# Editing a minibinder against a Pelosinus PadR-like regulator

The target is a PadR-like family transcriptional regulator from an unclassified Pelosinus, possibly a single domain of it: MIDYIILGFLLDKEMTGYDIKQKINVSTANFYDASFGSIYPALKRLEAQKLIVSKKSIKKGKFKNIYHILNLGRQTFLDWVKEPLVLHQSRNEYLLKIFFYRHLSKEEVVSRITQFIKLLSEYKENLVKIEPLVASQADFFQMSTLRYGLDNYQFLIDWFQKYLIIIDQEYSKTE

The starting design is a 74-residue minibinder: SNPAGNDPYVQAALGIAMNGDEEEAVRTLKQIAEILGVDLEKEAAEAEPDEDGDDDEDSRITPGFAHFLEKARQ

Predicted structure:
């Protein structure tokens, strides 16, 4: 939820709507196709809920709103962070497709799984290169989330590489 | 294409990069964009002036974070 992300950024420092927009957009790799829209509806909602306040300022001859988190906003964010971790039932589309792979030829199955291993390897390689660029700026918990991502990609790569062997063995049983 | 654009761990790293001062954050962002194969010149050329209405003198960034949050909520 974007509201909690905005509150999280404002916990450390007051900032302009441009600063908030920039932090959010940088965190999403700046794709033209992944449009969220303006953050300003969320900022207006948070103000209406008395979670933040804006103050107009004139800097360099231009009007700017500087947003400040209020005590209720701070408490709202902290209450959300304190909630127990939950396991969401998100669907792994790749497992759903594999569930129906009896409808494919062996060559089609092997091709798609090999391609998926390549995709996983690309994601891992990017993250391996990115992690050191931010390491000096990260606290322990932030680094833990990146380490989790690296280990998760490695586990998936290893699992699917073994799966190709199992698939070859399975098809060999019938002829 | 940029397969890491929807990567939640890359998005977390970008958020961490914004903890630095402005010059450090910009340098780190450029390095990450290069790794991801993002064409910053094309992104800048396609950027529109900010049209948000109240403090929008410097808008060149489109948000994709909502898409990532939607996946995380599932």
């Amino acid at each position: 939820m974007i509201d909690y992300i905005i509150l999280g950024f404002l916990l450390d420092k007051e900032m302009t709507g441009y600063d908030i927009k920039q932090k959010i957009n940088v965190s999403t790799a700046n794709f033209y196709d992944a449009s969220f829209g303006s953050i300003y509806p969320a900022l207006k909602r948070l103000e209406a809920q008395k979670l933040i306040v804006s103050k107009k300022s004139i800097k360099k001859g231009k009007f700017k709103n500087i947003y400040h988190i209020l005590n209720l906003g701070r408490q709202t964010f902290l209450d959300w962070v304190k909630e127990p971790l939950v396991l969401h039932q998100s669907r792994n589309e790749y497992l759903l497709k594999i569930f129906f792979y009896r409808h494919l030829s062996k060559e089609e199955v092997v091709s798609r799984i090999t391609q998926f291993i390549k995709l996983l390897s690309e994601y891992k390689e990017n993250l391996v290169k990115i992690e050191p660029l931010v390491a000096s700026q990260a606290d322990f918990f932030q680094m833990s989330t990146l380490r989790y991502g690296l280990d998760n990609y490695q586990f998936l790569i290893d699992w699917f590489q073994k799966y190709l062997i199992i698939i070859d063995q399975e098809y060999s049983k019938t002829e | 294409s940029n397969p890491a654009g929807n990567d939640p761990y890359v998005q977390a790293a970008l958020g961490i990069a914004m903890n630095g001062d402005e010059e450090e954050a910009v340098r780190t962002l450029k390095q990450i964009a290069e790794i991801l194969g993002v064409d910053l010149e094309k992104e800048a050329a396609e950027a529109e002036p900010d049209e948000d209405g109240d403090d929008d003198e410097d808008s060149r960034i489109t948000p994709g974070f909502a898409h990532f949050l939607e996946k995380a909520r599932q």

The site is mostly helical. Binder helices 1 and 2 cover a largely hydrophobic patch that includes target V26, I130, L133, L146 and Y153, while an acidic binder loop lies near target K21 and Y40. All structures and binding verdicts here come from computation, not experiment.

## Helices 1 and 2 on the hydrophobic patch

Round 1 tries A13N/Q31E/A72L. Binder A13 sits against target V134 and L146, binder Q31 meets target L133, and binder A72 has no steady contact. The calculation disfavors the set, so the starting design remains the current lead. No reliable pose emerges. A polar asparagine among hydrophobic neighbors is a plausible cause, though it is not tested alone.

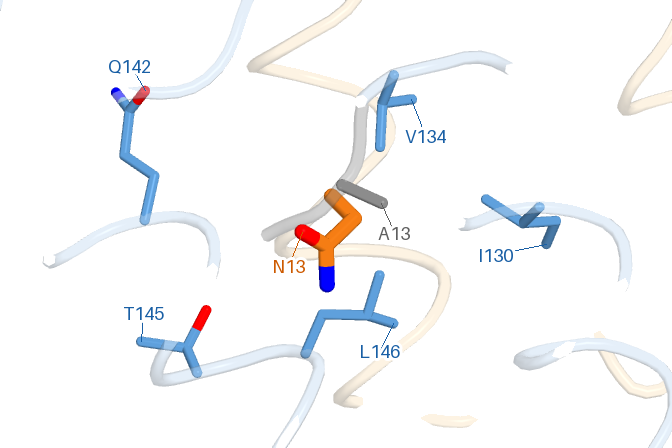
Binder A13N near target V134 and L146, with the old side chain gray, the new one orange and target residues blue. The close-ups each come from a single predicted structure, whose polar contacts are dashed; the discussion ignores those that don't recur across predictions.

Round 2 is I35V/E70R. Binder I35, in helix 2, lies on target N126, K129 and I130, while binder E70 has no lasting partner. The modelled interface improves, and this becomes the current lead. The pose shifts, the smaller valine keeps the same neighbors, and the arginine grazes target Q22 and N25. The fit may simply resettle, but neither edit can be singled out.

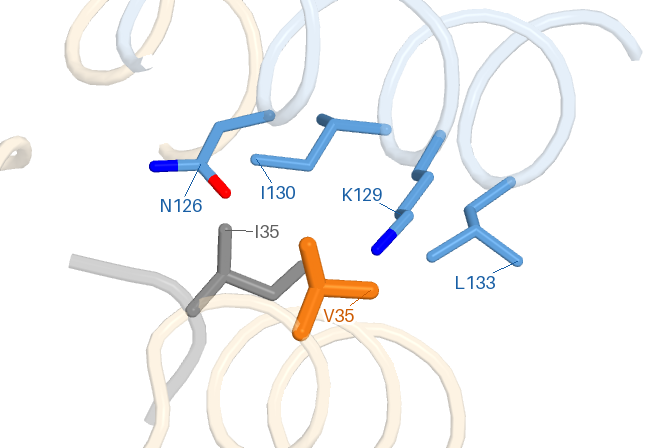
I35V beside target N126, K129 and I130.

In round 3, Y9F/E24T/L69I alters binder residues touching target F31, L127, Y148, G149 and Y153 (position 9), Q137 (position 24) and V26 (position 69). The calculation is indifferent, and the lead stands. Phenylalanine retains all those partners but F31, suggesting the ring matters more than the hydroxyl. Threonine hardly reaches target Q137, and isoleucine still covers target V26.

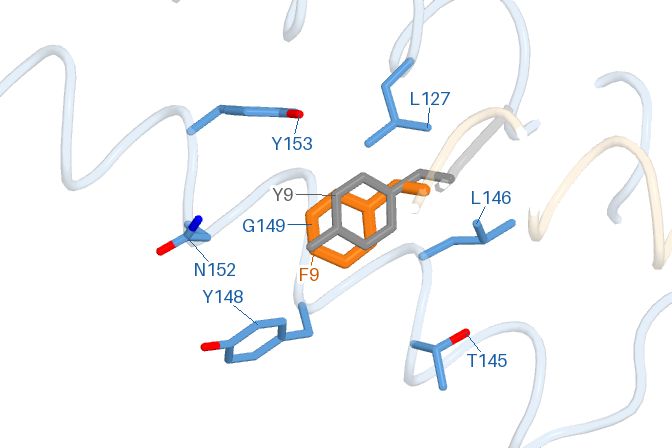
Y9F among target L127, Y148, G149 and Y153.

Round 4 brings A12M/P63M. Binder A12, in helix 1, only brushes target V26, S27 and L146, and binder P63 makes no steady contact. The pair is favored by the calculation and carried forward. In a shifted pose, binder M12 reaches target F31, binder M63 skims target Q22, and binder Q11 hydrogen-bonds to the backbone of target N30. Either added packing or removing a proline from helix 4 could be responsible.

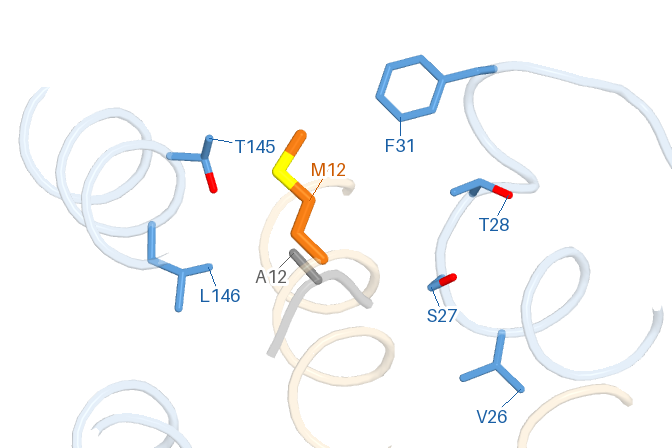
A12M near target S27, F31 and L146.

Round 5 tests L14N/E24R, where binder L14 rests on target V26 and binder E24 on target Q137. The modelled interface deteriorates sharply, and both edits are dropped. The arginine bonds to the backbone of target S136, but the asparagine leaves V26, the pose moves, and binder V10, Q11 and M12 lose packing. Giving up the hydrophobic leucine probably unseats helix 1, although the arginine may contribute.

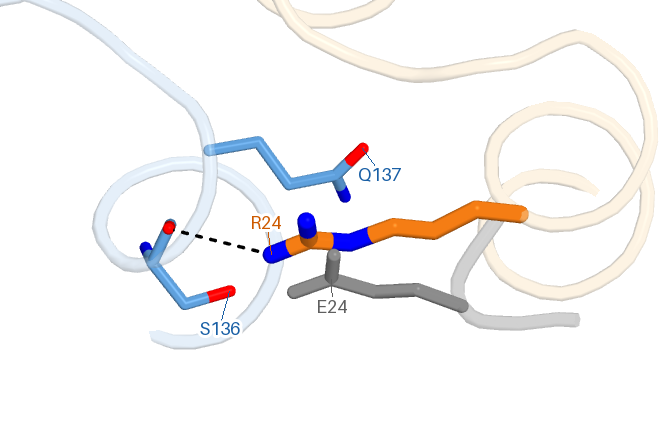
E24R beside target S136 and Q137.

## The loops and helix 4

Round 6 is D7L/R73M. Binder D7, in the N-terminal loop, touches target Y123 and hydrogen-bonds to target Y153, while binder R73 grazes target N25 and A29. This pair is disfavored and left behind. Methionine settles on target A29 and N30, but leucine finds no stable partner, and binder P3 lets go of target Y123. The loop likely needs a polar anchor that leucine cannot supply.

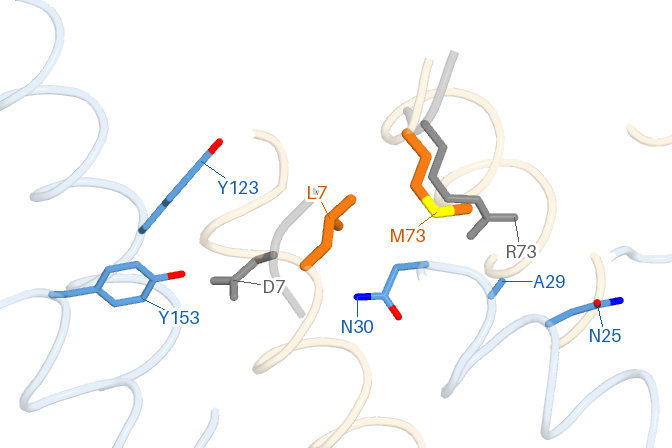
R73M and D7L with target A29, N30, Y123 and Y153.

Round 7, D7N/R70E, replaces the same tyrosine-bound aspartate and a binder arginine that just reaches target N25. The modelled interface holds level, so the lead is unchanged. Asparagine keeps the bond to target Y153 and adds bonds to target N126 and the Y123 backbone, while glutamate has no steady contact. Position 7 appears to need hydrogen bonding more than charge.

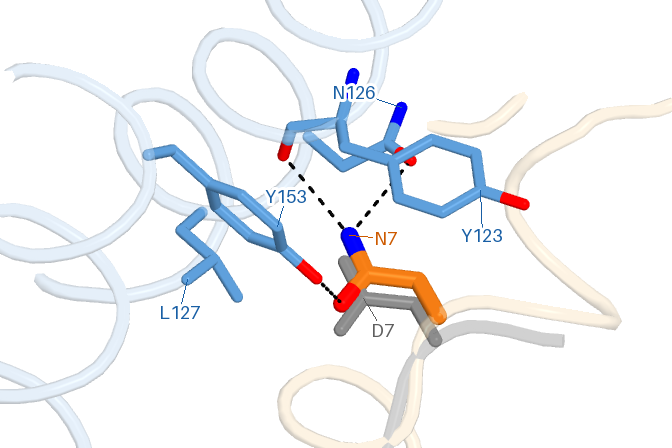
D7N with target Y123, N126 and Y153.

Round 8 introduces G53A/D58L. Binder G53, in the acidic loop, makes a backbone hydrogen bond to target K62, and binder D58 has no regular partner. The calculation favors this version, making it the current lead. Alanine now lies against target Y18, which also gains a hydrogen bond from binder S59, while the leucine stays off the target. A less flexible loop may help, but the two edits are not separated.

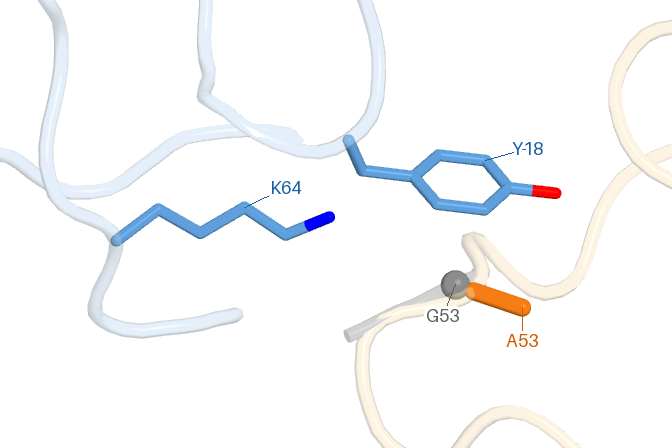
G53A with target Y18 and K64.

Round 9 applies R70Q/R73H in helix 4. By now both binder arginines touch target F36, and R73 also contacts target A29 and bonds to N30. There is no appreciable change in the modelled interface, and the arginines stay. Glutamine still meets target F36, and histidine leans on target N30 without the bond. Neither positive charge seems essential.

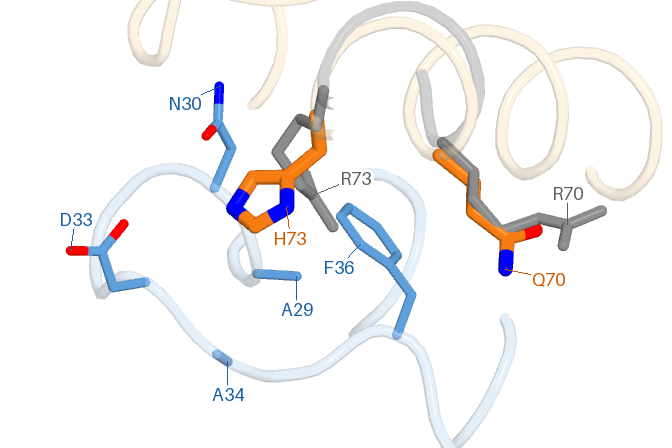
R73H and R70Q near target A29, N30 and F36.

## Helix 1 and the polar rim

Round 10 is M12A/E24T, with binder M12 on target F31 and T145 and binder E24 on target Q137. The calculation rates it about even with the lead, which is kept. Alanine only brushes target S27 and L146, while threonine maintains the Q137 contact. Since the methionine seems dispensable here, its packing is a doubtful explanation for round 4.

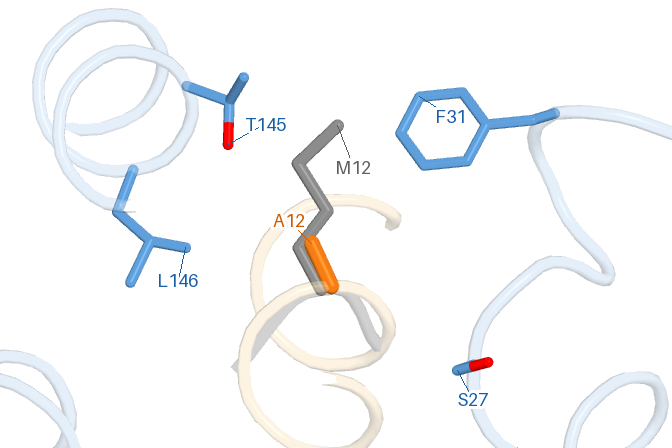
M12A near target S27, F31, T145 and L146.

Round 11 pairs two loop edits, A4K/D50N. Binder A4 grazes target N126, and binder D50 touches target Y18 and forms a salt bridge with K21. The modelled interface is essentially unchanged, and neither edit is adopted. Lysine makes only glancing contact, while asparagine keeps target Y18 but gives up the salt bridge. That ion pair may be worth little, as is common near solvent.

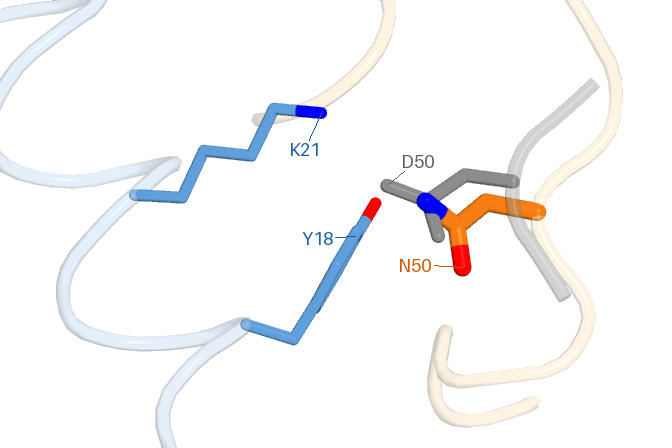
D50N with target Y18 and K21.

In round 12, E24T/R70K changes the binder residues lying on target Q137 and F36, respectively. The calculation shows no preference, leaving the lead in place. Threonine holds its contact and lysine has no steady one, which again suggests two tolerant positions.

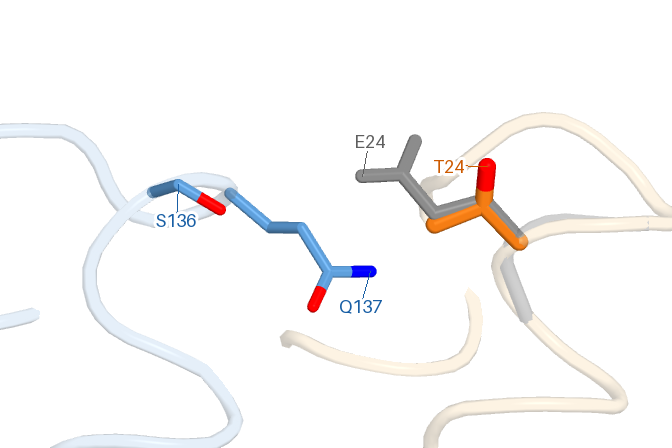
E24T beside target S136 and Q137.

Round 13 combines L14F/E22D/D56E. Binder L14 covers target V26, binder E22 just reaches target K60, and binder D56 forms a salt bridge with that lysine. The modelled interface deteriorates, so the set is discarded. Phenylalanine still touches target V26 and the salt bridge survives, while binder D22 has no steady contact and binder Q11 loses its bond to the target A29 backbone. The ring may be too bulky, but the contacts give no clear cause.

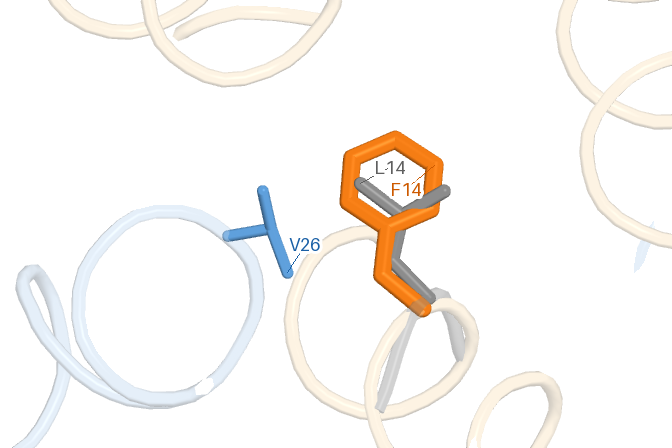
L14F with target V26.

## Around target Q137

Round 14 tries I16A/T28I/L69I. Binder I16, in helix 1, contacts target V134, Q137, A138, Q142 and L146. Binder T28 hydrogen-bonds to target Q137, and binder L69 lies on target V26. The trio is favored by the calculation and becomes the current lead. Alanine keeps only target A138 and Q142, and the two isoleucines rest on target Q137 and V26. Binder N19 and G20 now engage target Q137, so a smaller residue at 16 may let them approach. L69I was part of a neutral set earlier, which points tentatively to the other two edits.

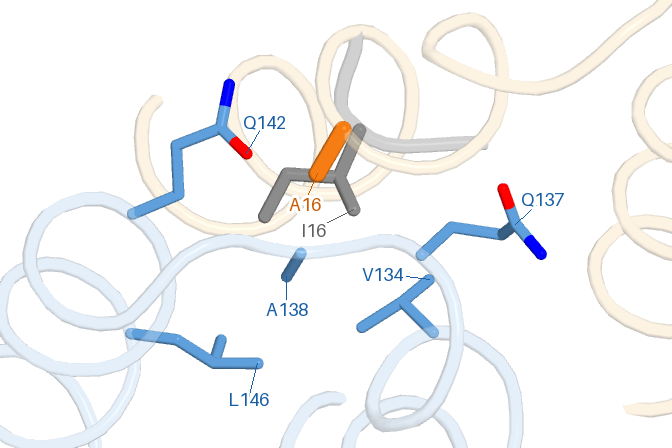
I16A among target V134, Q137, A138, Q142 and L146.

Round 15 is I28W/A66I. Binder I28 touches target Q137, and binder A66 skims target N25 and V26. The calculation disfavors the pair, and the lead stays. Tryptophan adds target L133 and isoleucine covers target Q22, N25 and V26, but binder N19, G20 and E24 lose contacts with target Q137. The extra bulk may push that corner apart.

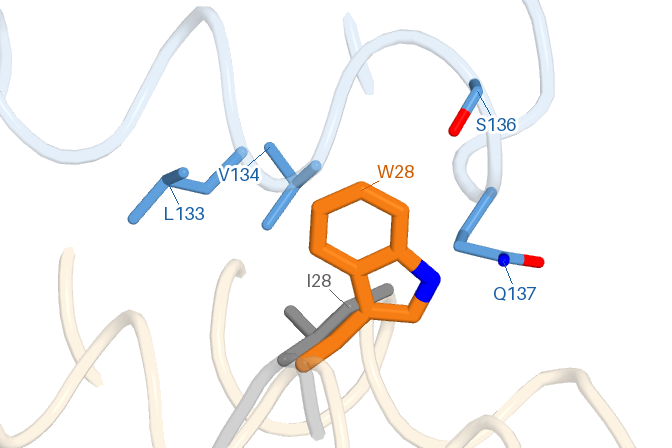
I28W near target L133 and Q137.

Round 16 makes A16E/D52N. Binder A16 meets target A138 and Q142, while binder D52 touches target Y18 and hydrogen-bonds to Y40 and, through backbone, K64. With these edits the modelled interface deteriorates, and they are not kept. Glutamate retains both neighbors, whereas asparagine barely holds any of its three. Lost loop bonds or a charge in tight quarters could each explain it.

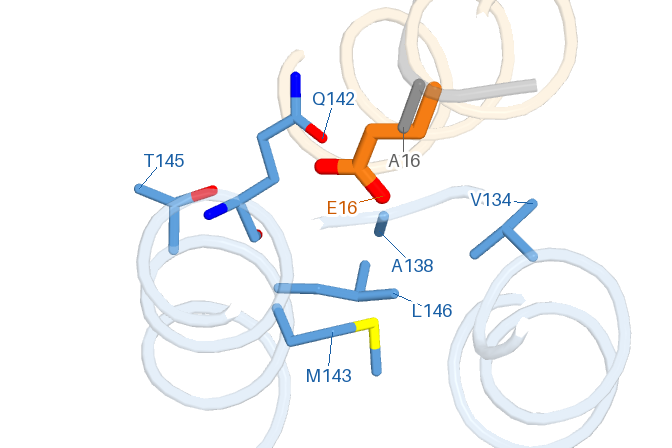
A16E near target A138, Q142 and L146.

## What this target wants from a binder

The best design is the round 14 lead, carrying A12M/I16A/T28I/I35V/G53A/D58L/P63M/L69I/E70R. The calculation strongly favors it over the start, and its predicted interface is confident.

Final sequence: SNPAGNDPYVQMALGAAMNGDEEEAVRILKQIAEVLGVDLEKEAAEAEPDEDADDDELSRITMGFAHFIRKARQ

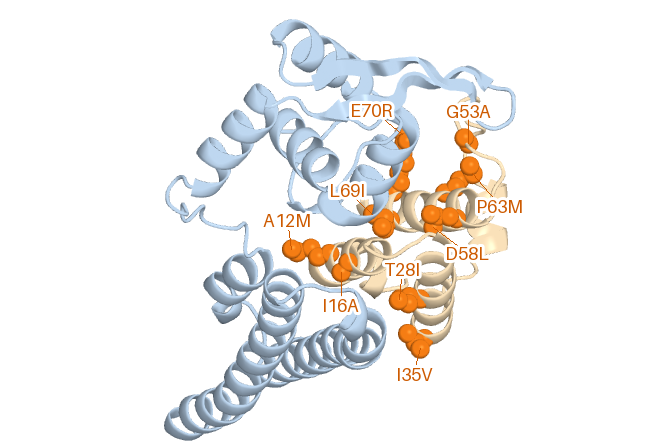
The final complex, with the target pale blue, the binder pale orange and side chains that differ from the start as orange spheres.

The predictions favor a hydrophobic core on binder helix 1: an aromatic at 9 against target Y148 and Y153, alanine at 13 against target L146, leucine at 14 on target V26, and a small residue at 16. On helix 2, they favor medium aliphatic side chains at 28, 32, 35 and 36, along target N126 to Q137.

Around that core, they favor a hydrogen-bonding aspartate or asparagine at binder position 7 for target Y153, and aspartate at 52 with alanine at 53 by target Y18 and Y40. Binder positions 12, 50 and 70 look tolerant, and 24 accepts threonine.

The edits to avoid, judging from combinations that obscure individual blame, are polar residues at binder positions 13, 14 and 16, leucine at 7, asparagine at 52, and extra bulk at 14, 28 or 66.